The target was a 4Fe-4S ferredoxin-type domain-containing protein from Rhodospirillales, possibly just one domain of it. Its site was built largely of loops, with hydrophobic patches close to an arginine and an aspartate.

The target sequence: MSGPLSRRALLTRRSAAPVALLDGAGEPVALLAHLNANCISVQGTACRLCGDPCEPRAIRFRPLLGGRALPEISAETCTGCGVCVSACPVGAMTLAPAQSA

We began with this 83-residue minibinder: PPHQYYYRIRQYASREERRIARRMLRRHRRRLMRIYMRALELGYSPKIAALNFYSEMRYLLRREGRHRDAREVRRLIRRMLQQ

Binder helix 3 lay across the target's I40, C47, R48, L49, D52 and P89, while helix 2 met the stretch from Q43 to A46. Every swap was made in the binder, on the running best. All structures and effects on binding were computed, and none was measured.

## Variant 1: R38N, A39L, E56L

In the binder, R38 hydrogen-bonded to the backbone of target G44 and rested on T45, which A39 only grazed. Binder E56 formed a salt bridge with target R48. Together, these swaps were expected to hurt badly. No reliable pose emerged. Losing the charge pair was one plausible cause, but the three changes could not be separated.

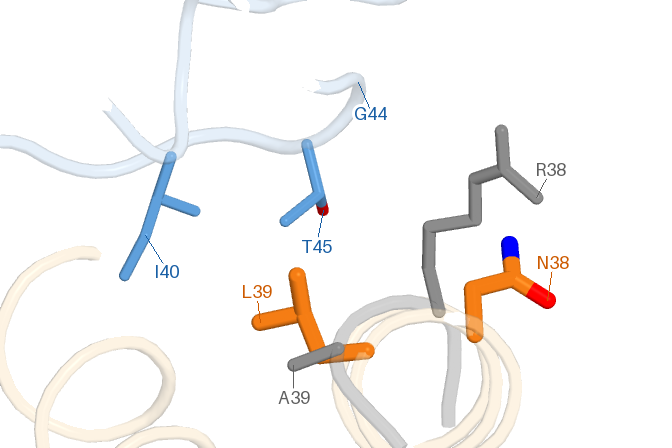
R38N and A39L, laid onto the earlier pose near target I40, G44 and T45, with old side chains gray, new ones orange and target residues blue. Dashes in these pictures mark polar contacts in a single prediction; the text goes by what most predictions agree on, which may be fewer bonds.

## Variant 2: S55N

Binder S55, in helix 3, hydrogen-bonded to the backbone of target R48 and sat against L49. Asparagine here was expected to hurt a great deal. It kept those contacts, but binder L51 moved from target L49 to P89, among other shifts. Perhaps the larger side chain disturbed how the helix sat.

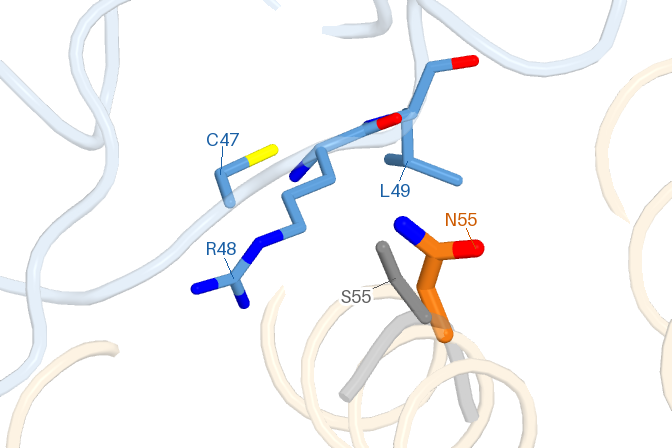
S55N beside target C47, R48 and L49.

## Variant 3: I48V, E56R, I77A

Binder I48 leaned on target P89, E56 paired with target R48, and I77 brushed the target's L49 and D52. We expected this trio to hurt severely, and the complex could not be modelled with confidence. Setting one arginine opposite another probably caused repulsion, though the two trimmed isoleucines may have contributed.

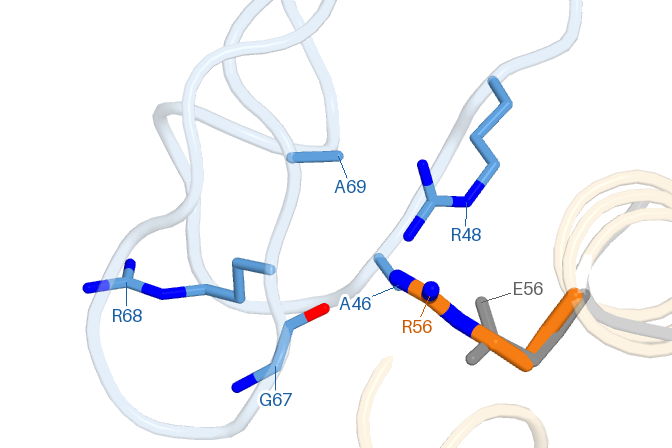
E56R, laid onto the earlier pose near target A46, R48, G67, R68 and A69.

## Variant 4: I48L

This variant changed only the binder isoleucine lying on target P89. It was expected to make little difference. Leucine kept that contact and also reached target I40, so the patch seemed to accept another aliphatic side chain of equal size. The starting design remained the running best.

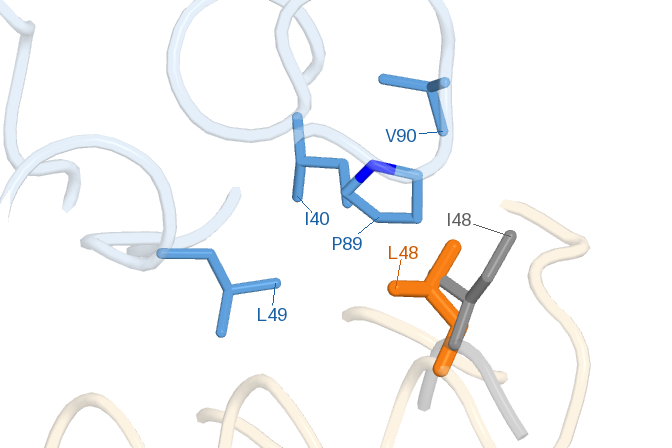
I48L among target I40, L49, P89 and V90.

## Variant 5: R38M, L51K, R74P

Binder R38 held the target's G44 and T45, L51 lay against target L49, and R74 had a glancing contact with target D52. The combination was expected to hurt heavily. It yielded no trustworthy pose. A lost hydrogen bond, a charge on a hydrophobic surface and a proline within helix 4 were all possible culprits.

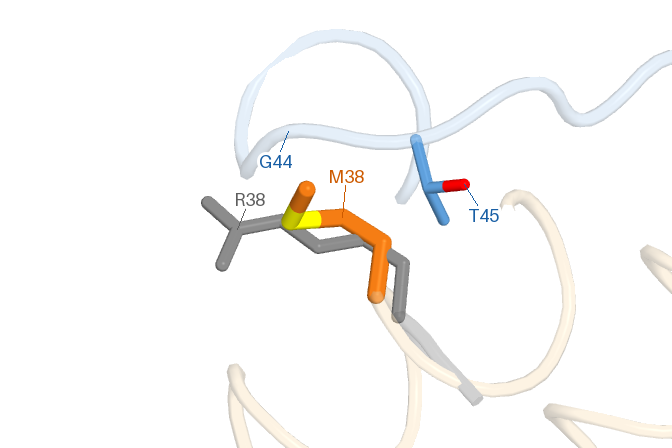
R38M, laid onto the earlier pose beside target G44 and T45.

## Variant 6: Y44P

From the loop between helices 2 and 3, binder Y44 covered the target's I40 and V90. Proline was expected to hurt greatly, leaving the binder's placement uncertain. It has far less reach than tyrosine and restricts the backbone, so it may have both uncovered the patch and reshaped the loop.

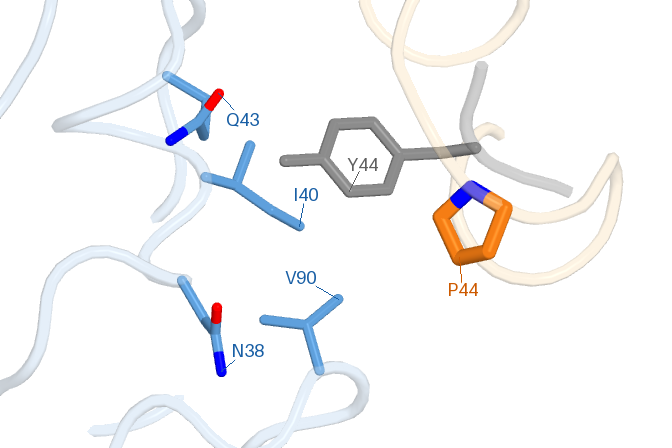
Y44P, laid onto the earlier pose near target N38, I40, Q43 and V90.

## Variant 7: R58I

Binder R58 ran alongside target D52 and formed a salt bridge with it. This swap was expected to hurt. Isoleucine scarcely reached the aspartate, although binder R62 took up a salt bridge there and binder I77 settled against target L49. Position 58 apparently benefited from a side chain with the length and polarity to engage D52.

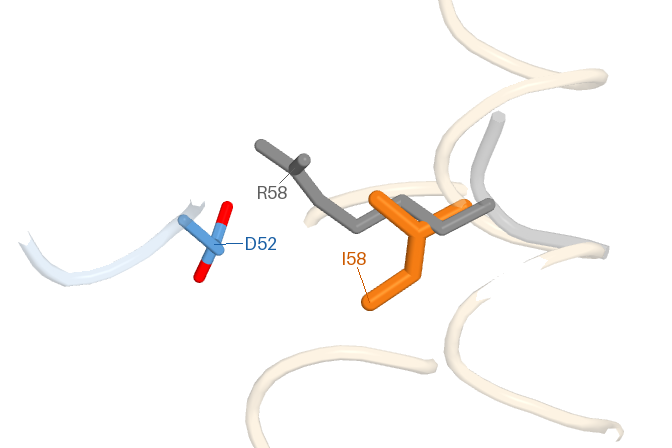
R58I opposite target D52.

## Variant 8: I35F

In helix 2, binder I35 rested on target A46. Phenylalanine was expected to hurt considerably. The ring still touched A46, and binder L51 and I77 gained packing, but binder N52 came away from target I40 and C47. The added bulk may have levered the middle of the interface apart.

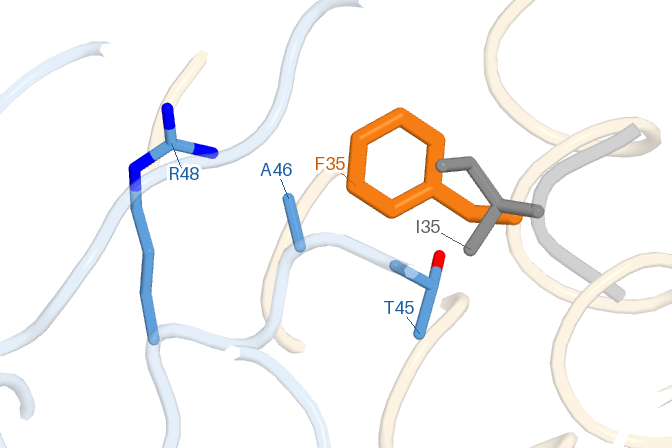
I35F near target T45, A46 and R48.

## Variant 9: L42T, N52Q, E56W

Binder L42 lay along the target's Q43, G44 and T45, N52 nestled against target I40 and C47, and E56 bridged to target R48. Changing all three was expected to hurt sharply. No dependable pose was found. The salt bridge was again impossible, but two packing positions had changed too, so the blame could not be assigned.

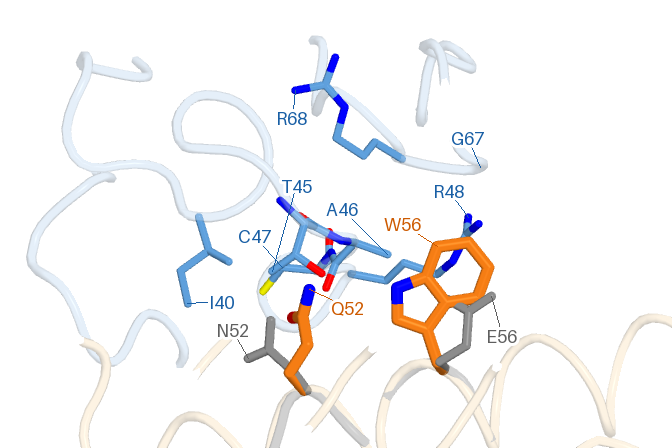
E56W and N52Q, laid onto the earlier pose near target I40, A46, C47 and R48.

## Variant 10: L81Q

Near the end of helix 4, binder L81 sat against target A87. Glutamine was expected to help, and this variant became the running best. Q81 hydrogen-bonded to the backbone of A87, and binder R74 gained a hydrogen bond to the backbone of target D52. An amide that could engage exposed backbone probably suited this edge better than leucine had.

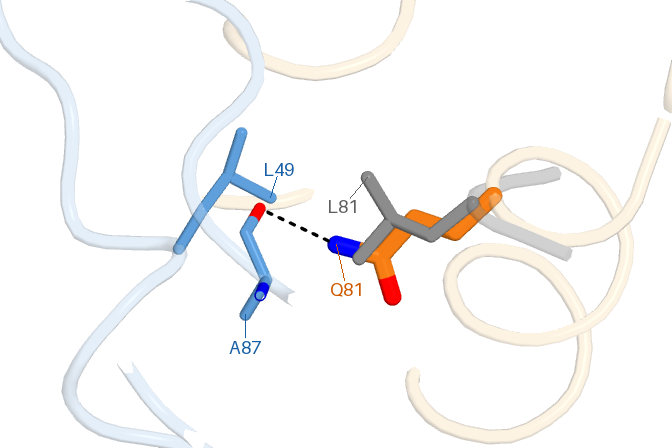
L81Q near target L49 and A87.

## Variant 11: R8Q

Binder R8, in helix 1, had no lasting contact with the target. Its replacement was expected neither to help nor to hurt. Glutamine stayed out of the interface too, which probably explained the indifference, and the swap was not kept.

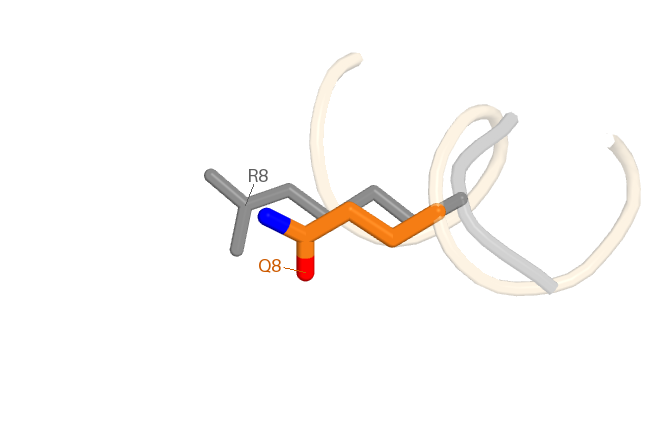
R8Q, with no target residue close enough to be drawn.

## Variant 12: E56K

Here the binder glutamate paired with target R48 was changed on its own. Lysine was expected to hurt badly, and no convincing complex formed in the prediction. Reversing the charge presumably turned attraction into repulsion, with binder R31 already placing a positive charge near that same arginine.

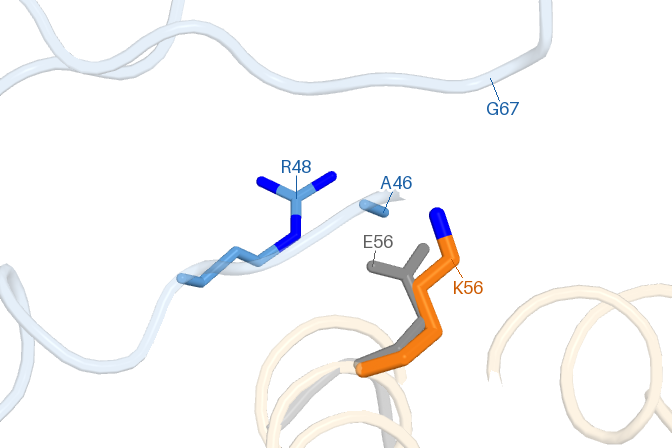
E56K, laid onto the earlier pose near target A46, R48 and G67.

## Variant 13: E56Q

Glutamine preserved the shape of binder E56, the partner of target R48, while removing its charge. We expected it to hurt a great deal. The binder adopted a different pose, with Q56 touching and hydrogen-bonding to target T79. This suggested that the negative charge itself helped hold the binder at its site.

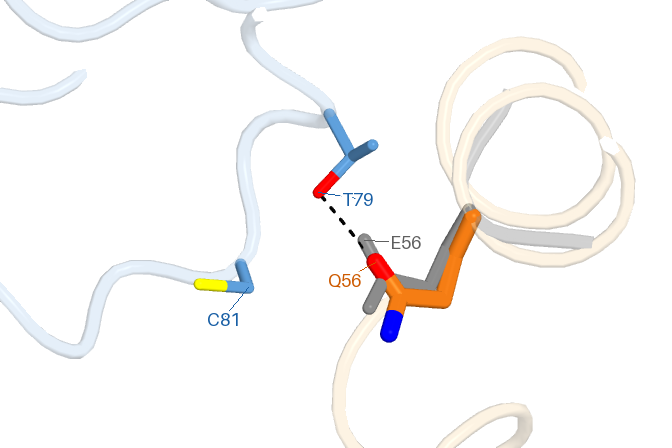
E56Q near target T79 and C81, with the old binder laid onto the new pose.

## Variant 14: I35T, N52V, R58Y

In the running best, binder I35 touched target A46. Binder N52 lay against target I40 and C47 and hydrogen-bonded to the backbone of A46, while binder R58 had its salt bridge with target D52. This set was expected to help, and it became the running best, with Q81 retained.

T35 made a backbone hydrogen bond with target T45, and V52 kept the packing on I40 and C47. Y58 lay against D52 and hydrogen-bonded to it. Binder R78 now supplied a salt bridge to D52, and binder R74 traded its hydrogen bond for packing there. Valine plausibly suited the hydrophobic surface, and tyrosine offered reach and polarity that isoleucine had lacked, but no swap could be credited alone.

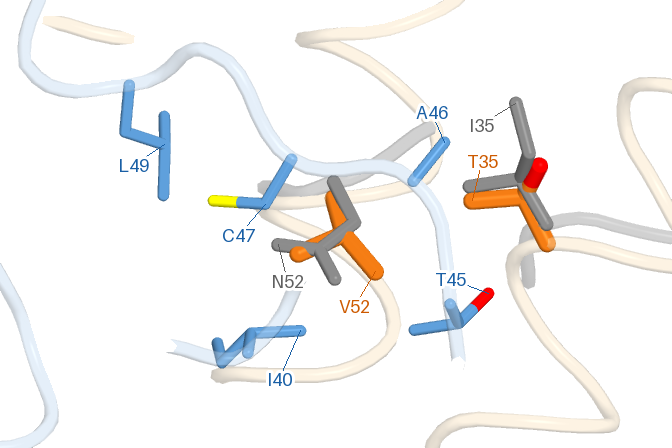
N52V and I35T among target I40, T45, A46, C47 and L49.

## Variant 15: I48F

Binder I48, still resting on target P89, now became aromatic. The change was expected to hurt substantially. F48 spread over target I40, P89 and V90, and its neighbours gained contacts, but binder T35 and L42 lost target T45, and binder L51 lost target L49. Since leucine had been tolerated, the ring was probably too bulky to fit without displacing the binder.

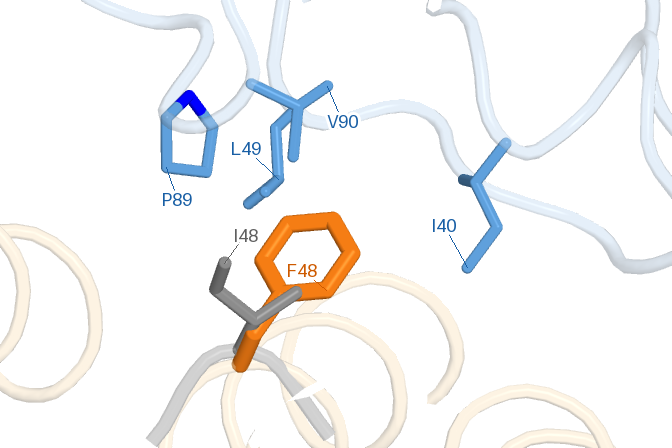
I48F among target I40, L49, P89 and V90.

## Variant 16: E56D

This swap shortened the binder's acidic partner for target R48 by one carbon. It was expected to leave binding essentially unchanged. Aspartate still made the salt bridge, suggesting that charge mattered more than exact length. The running best kept its glutamate.

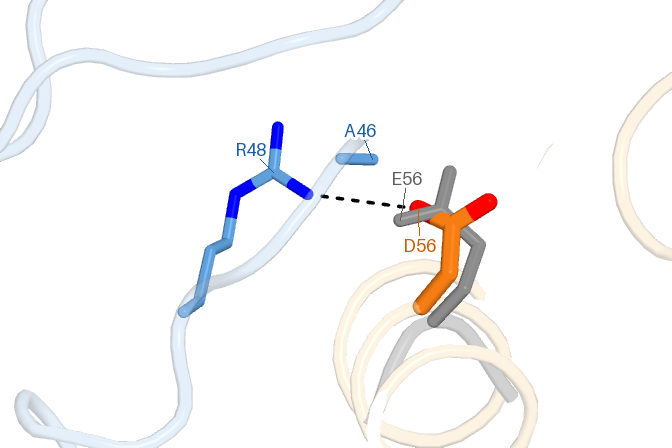
E56D beside target A46 and R48.

## Variant 17: E56I, Y59E, R74H

Binder E56 and Y59 both met target R48, by salt bridge and by packing respectively, while binder R74 lay against target D52. These swaps were expected to hurt severely. The pose was too uncertain to read. An acid at 59 apparently could not make up for losing the one at 56, at least with the tyrosine and arginine also gone.

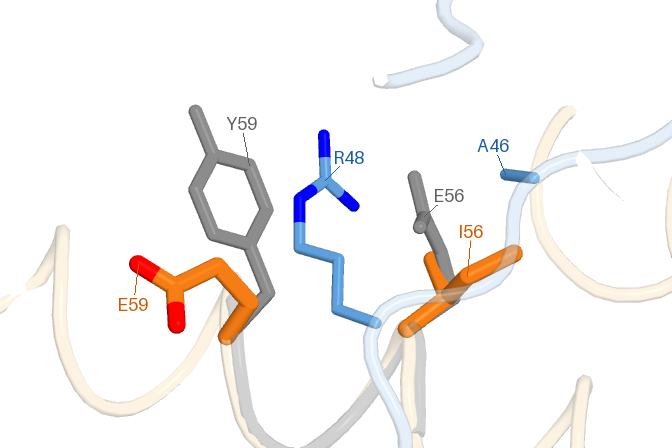
E56I and Y59E, laid onto the earlier pose near target A46 and R48.

## Variant 18: R34M, R38I, S55T

Binder R34 skimmed target T45 and G66, and R38 by now only grazed target G44 and T45. Binder S55 retained its hydrogen bond to the backbone of target R48 and its contact with L49. The three swaps were expected to hurt markedly, by a wide margin.

M34 brushed target T45 and I38 pressed against it, while binder L42 lost it. T55 touched target R48 and L49 without the hydrogen bond. As with asparagine, anything larger than serine may have fitted poorly, though this variant did not isolate that effect.

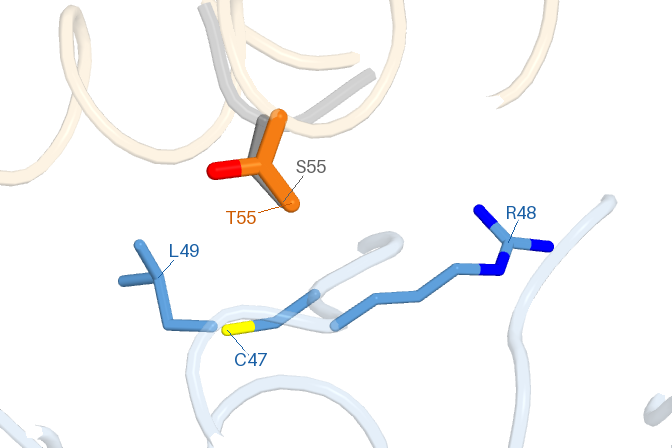
S55T beside target C47, R48 and L49.

## Variant 19: A39D, L42V, L51I

Binder A39 lightly touched target T45, L42 covered the target's Q43 to T45, and L51 rested on target L49. This combination was expected to hurt greatly. The binder took a different pose, where D39 bridged to target R62 but lay near the like charge of target E72. Binder I51 met target V42, and the binder's own V42 had no stable partner. Altered packing or the new charge could have dislodged it.

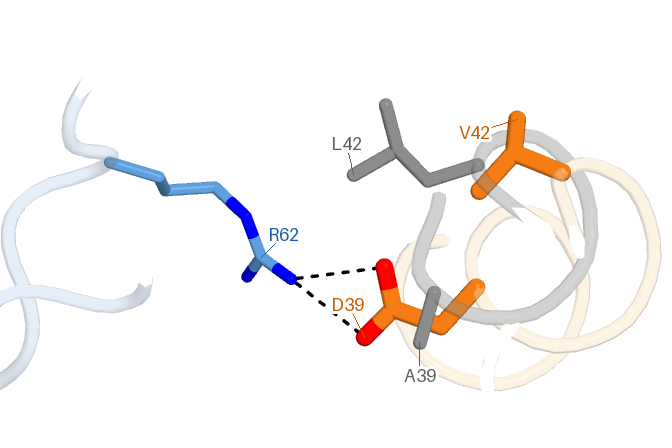
L42V and A39D, with target R62 drawn and the old binder laid onto the new pose.

## The overall best

Variant 14 was the overall best, carrying I35T, N52V, R58Y and L81Q. Its interface was confidently modelled, and it was predicted to bind far better than the start.

Its sequence: PPHQYYYRIRQYASREERRIARRMLRRHRRRLMRTYMRALELGYSPKIAALVFYSEMYYLLRREGRHRDAREVRRLIRRMQQQ

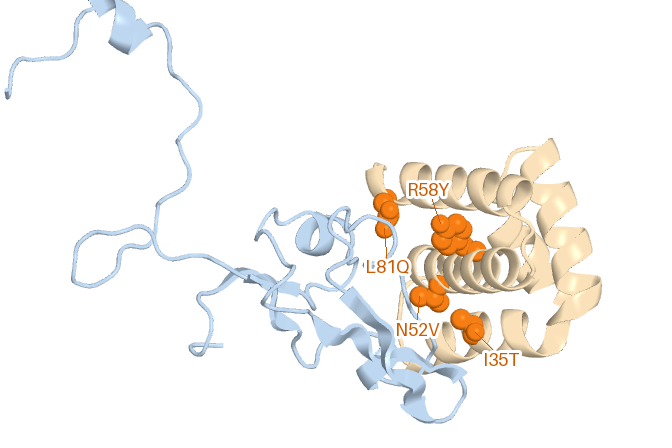
The whole final complex, with the target pale blue, the binder pale orange and the side chains that differ from the start as orange spheres.

## What this target wants

Most clearly, the predictions favored an acid at binder position 56, facing target R48. Glutamate and aspartate both served, and every variant without one fared far worse. Next door, they favored a small serine at 55, bonded to that arginine's backbone, with binder Y59 against the same residue.

Over the target's I40, C47, L49, P89 and V90, they favored hydrophobic cover of the proper size: binder Y44, isoleucine or leucine at 48, L51 and V52. Binder L42 and T35 held the loop around target T45. Around target D52, the best design placed long polar or basic side chains, Y58, R74 and R78, while its Q81 engaged the backbone of target A87. The case for T35, V52 and Y58 rested on their joint result.

The predictions argued against a neutral or positive residue at binder position 56, phenylalanine at 35 or 48, proline at 44, asparagine at 55 and isoleucine at 58. Extra contacts at one position were a poor bargain when they cost the neighbours their hold.